Biochemist: The starting design is a nanobody against a MarR family DNA-binding transcriptional regulator from Nocardioides.

The target reads: MNSGNPAPDGLPEDSAVHEGAAGARVDDLDQRLAAAVERMGHVTRTMLLRQAYAEGVSPLQHQLLLRVRALDGRARGSDLATELDVSQATASEALSALRRKELVEKVQDPADRRNVVYSLTASGEELSERLTQWDGPLTARLGEVPEADKATTLRVLLGLVADLHGEGVVSVARTCLTCVFFADGSAGTGLPYRCDLLQVDFDDAHLRVDCAEHQPRSAAS

The nanobody reads: QVQLVESGGGLVQTGGSLRLSCAASGRIFSRNAMGWFRQAPGKEREFVSSIFSSDGVTFYANSVKGRFTISRDNAKNTVYLQMNSLKAEDTAVYYCAANRPSPKAKNALELYGYWGQGTQVTVSS

Modelled complex:
Amino acid sequence: MNSGNPAPDGLPEDSAVHEGAAGARVDDLDQRLAAAVERMGHVTRTMLLRQAYAEGVSPLQHQLLLRVRALDGRARGSDLATELDVSQATASEALSALRRKELVEKVQDPADRRNVVYSLTASGEELSERLTQWDGPLTARLGEVPEADKATTLRVLLGLVADLHGEGVVSVARTCLTCVFFADGSAGTGLPYRCDLLQVDFDDAHLRVDCAEHQPRSAAS
Amino acid sequence: QVQLVESGGGLVQTGGSLRLSCAASGRIFSRNAMGWFRQAPGKEREFVSSIFSSDGVTFYANSVKGRFTISRDNAKNTVYLQMNSLKAEDTAVYYCAANRPSPKAKNALELYGYWGQGTQVTVSS
């Protein structure tokens, strides 16, 4: 509601909006949904930037710390660059800055000594834990949304990410929907999905956004 | 090093309840998936439940859904398994486990690389 000031009586809201310069965007639900998603991207970036600034790191450094935390000792520089859609040089420069701040360390990968991996220092652990709360204002609002609406929204958004990943628009999509272990259509449990790795059935609300055990399905299948 | 210590097993009557605890050391608790497996005599070790540290999502084997609840206490680095409405077929050694990701894992058992010693749960009729 606009500050309690309703539209004047003699002027229909629809006729004024209908004849506006933005008519094409108003007339197409798909275009309005795409615009809403774009606006949410701006909102999330703003929240991330504010916390990064408050903690004295760049937005890229913020994201790198969270990725190194999530990968838990398996964070290769090339994988980090790919996941964040930045060049190797850009990722390397940001990781060097994080090392100078004593937030990450570079060690030889014990599983493959030809590679190096990044892990968090004790200070990096403390900072990254605080950084996980960057989306607090958004999750507070989501707490007020009906569960059915959230589950449907999650399924739709992850479906779009999976499709765009299949078309090569994004480099990484580690959701259940792109995983080799994911099956649609459970057998006799009343739940629509199955994870064959865990051998469990589940629903929209339990779809994973970024699964550490994700193995990609072949694009040709 | 990761250390996993189960407790809370014991003898309980059918229909009863029991709470298992698994204390985990180090930062593994905060970043790994943790879960419970069980093994009855003469049977294969089977998945019971899991909880993921990154997003808190929980999963349950079909045989325990609605009766068992997995939860975590970050202050104590501990995962719990609340087992209600126990049945004779729940009798087993229960193992706490933490995942160690493997790119070639094909089932839940292969996904978990850190294991506790096990705690016996016996359900008598």

How does it sit?

Structural biologist: All structures and binding changes here are computed, not measured. Numbering runs sequentially along each chain, without an antibody scheme.

In the nanobody's CDR2, Phe59 rests on target Leu198, Val200 and Phe202, while Phe52, Asp55 and Val57 gather around target Arg208. CDR3 meets target Leu197, Leu198, Glu213 and Gln215, partly through backbone hydrogen bonds. In CDR1, Arg27 and Arg31 form salt bridges with target Glu125, and Arg31 also pairs with target Asp72.

Biochemist: How is binding affected by arginine in place of the nanobody's Phe59, threonine in place of Ser102 and valine in place of Pro103?

Structural biologist: Negatively, by a large predicted margin. No reliable pose emerges, so the new contacts are unknown. Arginine would bring a charge onto the hydrophobic patch that Phe59 covers, a plausible cost, though any of the three mutations could contribute.

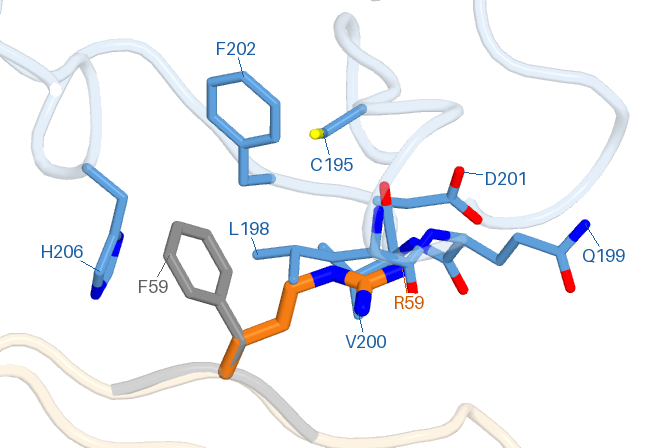
Arginine (orange) in place of Phe59 (gray), overlaid on the earlier pose, with target residues including Leu198, Val200 and Phe202 in blue. Here and below, any dashes link polar atoms that lie close in one sampled model; a bond that most other predictions lack is treated as absent in the text.

Biochemist: Is binding better with leucine in place of both Phe52 and Phe59, and asparagine in place of Pro103?

Structural biologist: No, it's predicted to be far worse than the start, with no dependable placement. Both original rings touch target Leu198. Leucine remains hydrophobic but may cover too little of that surface.

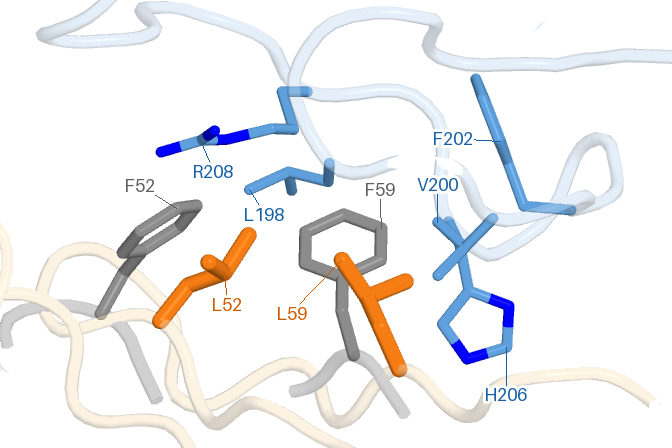
Leucine in place of Phe52 and Phe59, with target Leu198, Val200, Phe202 and Arg208.

Biochemist: Which way does binding move with tyrosine in place of Phe59 and tryptophan in place of Ala105?

Structural biologist: Sharply downward in the prediction, and the pose is uncertain. Ala105's backbone hydrogen-bonds to target Gln215, an arrangement tryptophan might crowd. Tyrosine's hydroxyl could also be hard to bury against the hydrophobic patch.

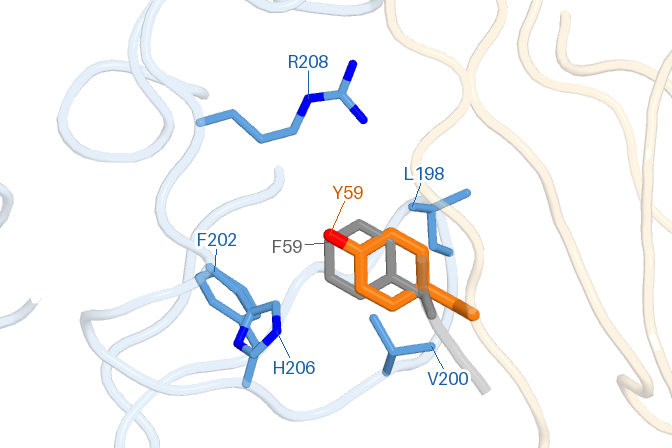
Tyrosine in place of Phe59, with target Leu198, Val200 and Phe202.

Biochemist: What's the effect of tyrosine in place of Phe59 with leucine in place of both Pro101 and Ser102?

Structural biologist: Negative: modelled binding is weaker, without a settled pose. Pro101 and Ser102 only graze the target, although proline may help shape the loop. The losses whenever Phe59 changes suggest that it matters, but none of these variants changes it alone.

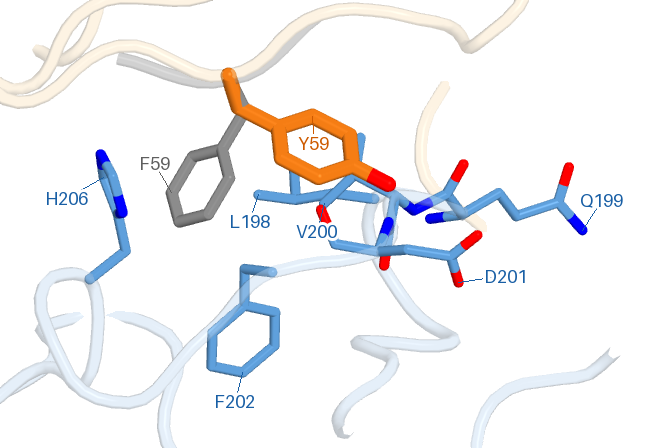
Tyrosine in place of Phe59, overlaid on the earlier pose beside target Leu198, Val200 and Phe202.

Biochemist: Does binding improve with phenylalanine in place of Arg27 and glutamine in place of Pro103?

Structural biologist: No, it's expected to be much worse, and the nanobody can't be placed reliably. Phenylalanine cannot reproduce Arg27's salt bridge to target Glu125. Pro103 bonds to target Gln215 through its backbone, which glutamine could do in principle, so its share is unclear.

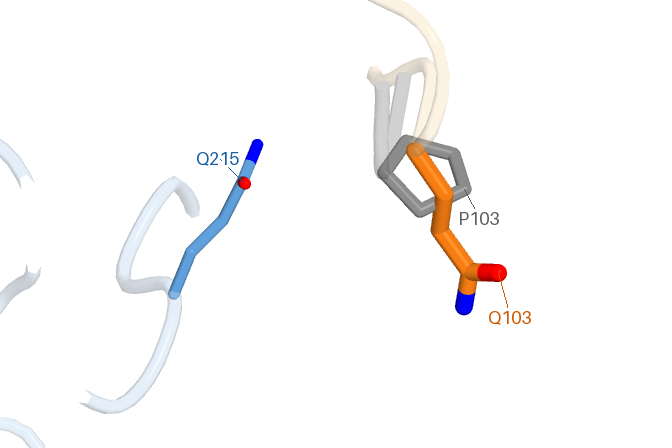
Glutamine in place of Pro103, overlaid on the earlier pose beside target Gln215.

Biochemist: What's the direction for glycine in place of Arg31 and isoleucine in place of Lys106?

Structural biologist: Downward: predicted binding deteriorates, with no trustworthy pose. Lys106 has only glancing contacts, so I suspect the loss of Arg31's salt bridges to target Asp72 and Glu125, even though glycine removes a like charge near target Arg69.

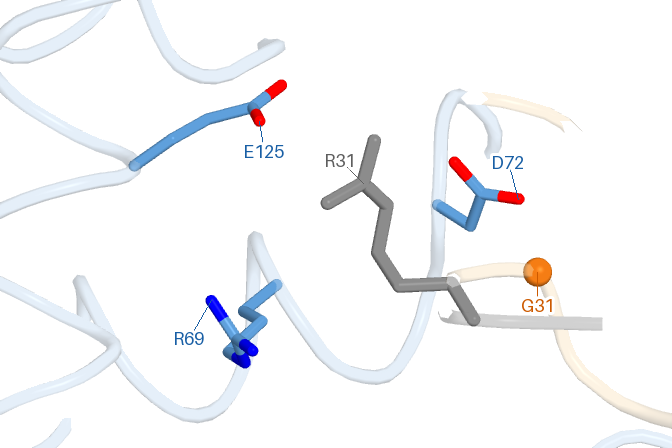
Glycine in place of Arg31, with target Arg69, Asp72 and Glu125.

Biochemist: What's the effect of tryptophan in place of Arg27 and tyrosine in place of Pro101?

Structural biologist: Negative, strongly so by prediction. Arg27's charge pairing with target Glu125 is given up, and CDR3 loses a rigid proline. Either could matter, but the placement is too uncertain to tell.

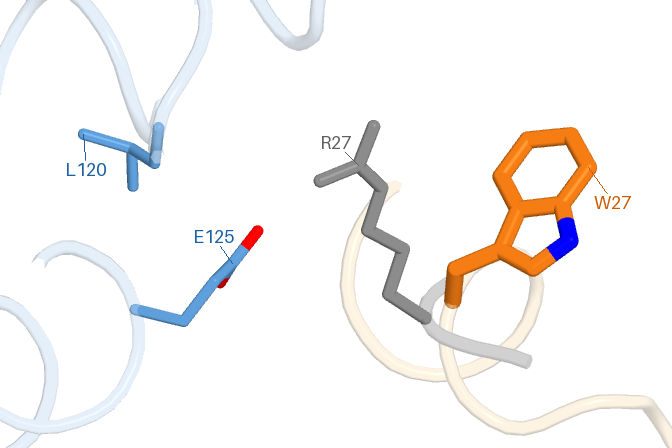
Tryptophan in place of Arg27, overlaid on the earlier pose beside target Leu120 and Glu125.

Biochemist: Is binding better with threonine in place of Ile28, or not?

Structural biologist: Better, yes, as computed, and this becomes the best design so far. Ile28 only brushes target Asp72, and threonine makes no lasting target contact, so contacts don't explain the gain. A smaller, more polar residue may simply suit this part of CDR1.

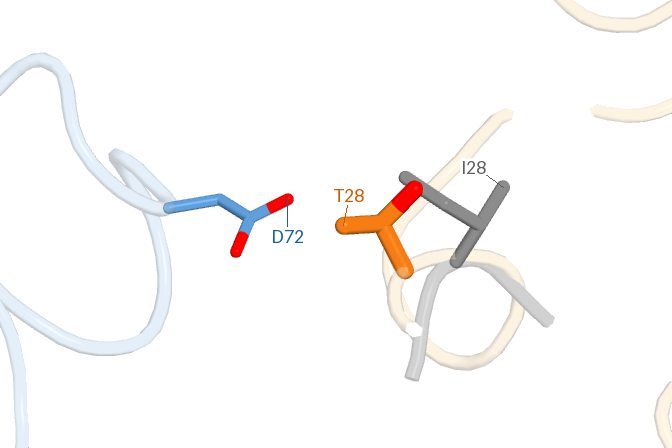
Threonine in place of Ile28, with target Asp72.

Biochemist: With Thr28 carried forward, which way does arginine in place of Leu111 take binding?

Structural biologist: Steeply downward in the model, leaving no convincing pose. In the starting design, Leu111 lies against target Leu197 and Glu213. A nearby glutamate might seem to invite arginine, but this single mutation suggests that compact hydrophobic packing matters more here.

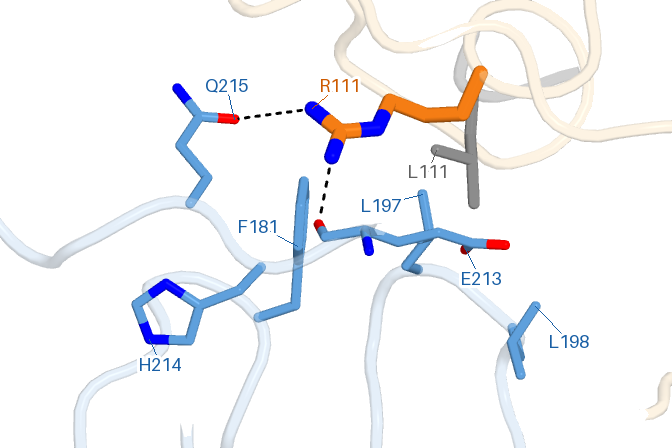
Arginine in place of Leu111, with target Leu197, Leu198 and Glu213.

Biochemist: What's the effect of tyrosine in place of Phe52, glutamine in place of Glu110 and phenylalanine in place of Tyr112?

Structural biologist: Positive: predicted binding improves, and all three join Thr28 in the best design so far. Tyr52 still lies against target Arg208 but no longer against Leu198. The nanobody's Ser54 gains a hydrogen bond to that arginine, while its Asp55 loses packing there but keeps the salt bridge.

Position 110 has no persistent target contact either way, and position 112 still just skims target Leu198. The rearrangement around Arg208 may be the benefit, but no one mutation can take the credit.

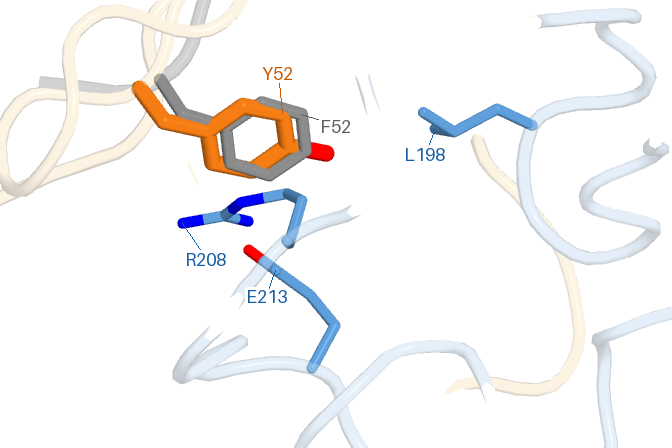
Tyrosine in place of Phe52, with target Leu198, Arg208 and Glu213.

Biochemist: Is binding better after lysine in place of Arg27, histidine in place of Arg31 and isoleucine in place of Lys106?

Structural biologist: No, it's predicted to be worse than the best design so far. His31 nestles against target Arg69, Asp72 and Glu125 and hydrogen-bonds to Glu125, but Arg31's salt bridges are gone. Mostly neutral histidine probably suits those acids less well. Position 27 loses an already faint contact, position 106 stays marginal, and Ser54's bond to target Arg208 disappears.

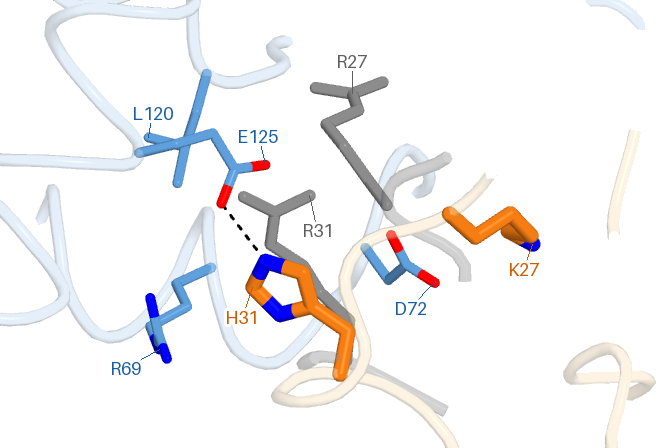
Histidine in place of Arg31 and lysine in place of Arg27, with target Arg69, Asp72, Leu120 and Glu125.

Biochemist: Which direction for tyrosine in place of Asp55, glutamate in place of Val57 and phenylalanine in place of Ala105?

Structural biologist: Downward, with a large predicted loss. Tyr55 gives up the salt bridge to target Arg208. Glu57 forms one instead, but lacks valine's packing against target His206. Phe105 keeps its backbone bond and adds contacts with target Phe181, Leu197 and Glu213.

Meanwhile, Ser54 loses its bond to target Arg208, and Ala108 its packing against target Leu198. The new contacts apparently don't repay the disturbance to the existing fit.

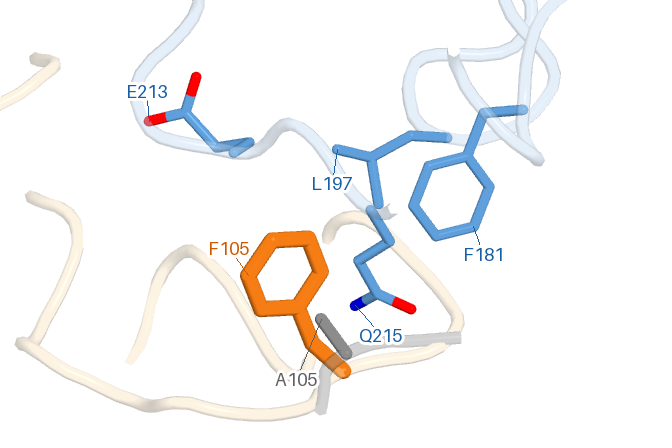
Phenylalanine in place of Ala105, with target Phe181, Leu197, Glu213 and Gln215.

Biochemist: Briefly, what's the effect of aspartate in place of Asn32, proline in place of Ser102 and tryptophan in place of Leu111?

Structural biologist: Negative: computed binding weakens. Asp32 puts a negative charge near target Asp72, where repulsion is plausible. Trp111 reaches target Leu197 and Glu213, whereas leucine in the best design so far rests only on Glu213, and Pro102 makes no stable contact. Elsewhere, Arg31 loses packing against target Asp72, as does Pro101 against target Arg74.

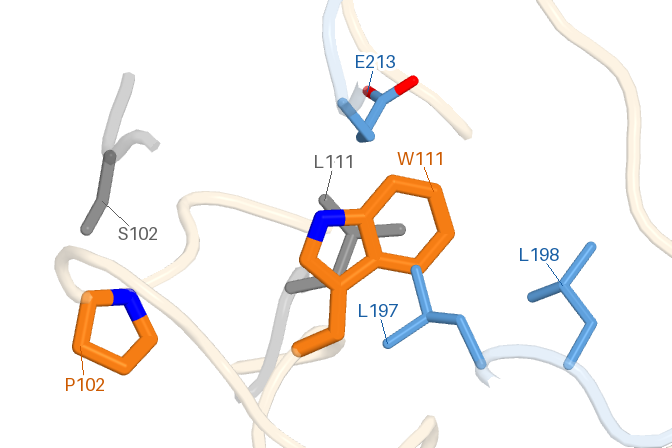
Tryptophan in place of Leu111 and proline in place of Ser102, with target Leu197, Leu198 and Glu213.

Biochemist: Is binding better with serine in place of both Asn99 and Pro103, or not?

Structural biologist: Better, yes, in the prediction, and both are kept. Ser99 drops asparagine's hydrogen bond to target Glu213, while Ser103 preserves the backbone bond to target Gln215, so the contacts don't account for it. Small serines may let CDR3 settle more comfortably. The larger valine, asparagine and glutamine at 103 all appear in losing variants, though always alongside other mutations.

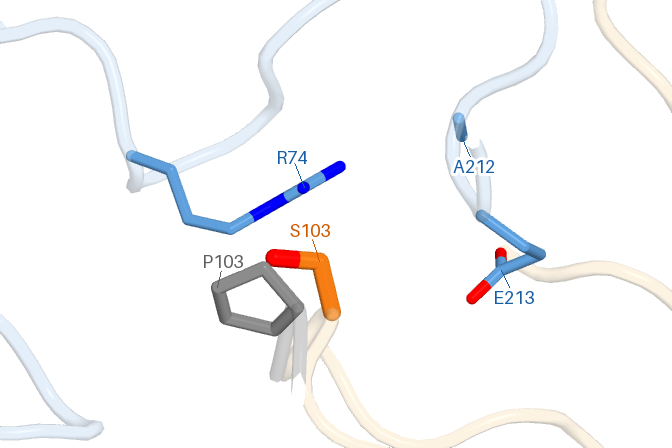
Serine in place of Pro103, with target Arg74, Ala212 and Glu213.

Biochemist: Which design comes out best overall?

Structural biologist: That one, carrying Thr28, Tyr52, Ser99, Ser103, Gln110 and Phe112. It's predicted to bind far better than the start, with a confidently modelled interface.

Its sequence is: QVQLVESGGGLVQTGGSLRLSCAASGRTFSRNAMGWFRQAPGKEREFVSSIYSSDGVTFYANSVKGRFTISRDNAKNTVYLQMNSLKAEDTAVYYCAASRPSSKAKNALQLFGYWGQGTQVTVSS

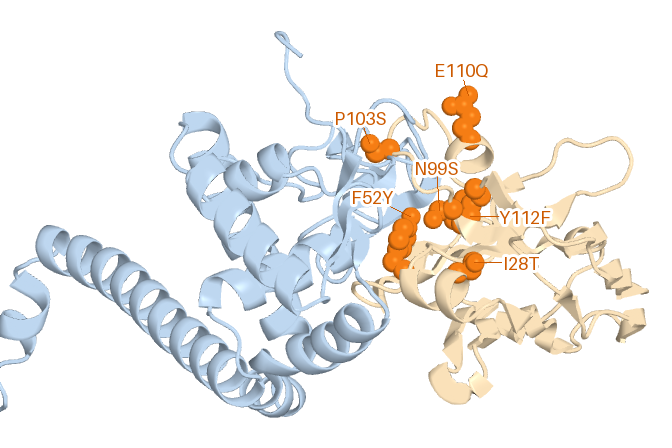
The whole final complex, with the target pale blue, the nanobody pale orange and side chains that differ from the start as orange spheres.

Biochemist: So what does this target want from a binder?

Structural biologist: The predictions favor hydrophobic cover from Phe47 and Phe59 over target Leu198 and Val200, with Phe59 also reaching Phe202. Around target Arg208, they favor an aromatic ring at binder position 52, a hydrogen-bonding serine at 54, aspartate at 55 and valine at 57. Arginines at 27 and 31 complement the target's acidic Asp72 and Glu125. In CDR3, small residues at 103, 105 and 108 offer backbone bonds to target Gln215 and Leu197, and Leu111 supplies compact packing.

The clearest thing to avoid is arginine at 111. Evidence from combined mutations also argues against replacing Phe59, removing the CDR1 arginines, adding bulk at 105 or putting an acid at 32. The predictions favor keeping that core and making modest changes around it, such as threonine at 28.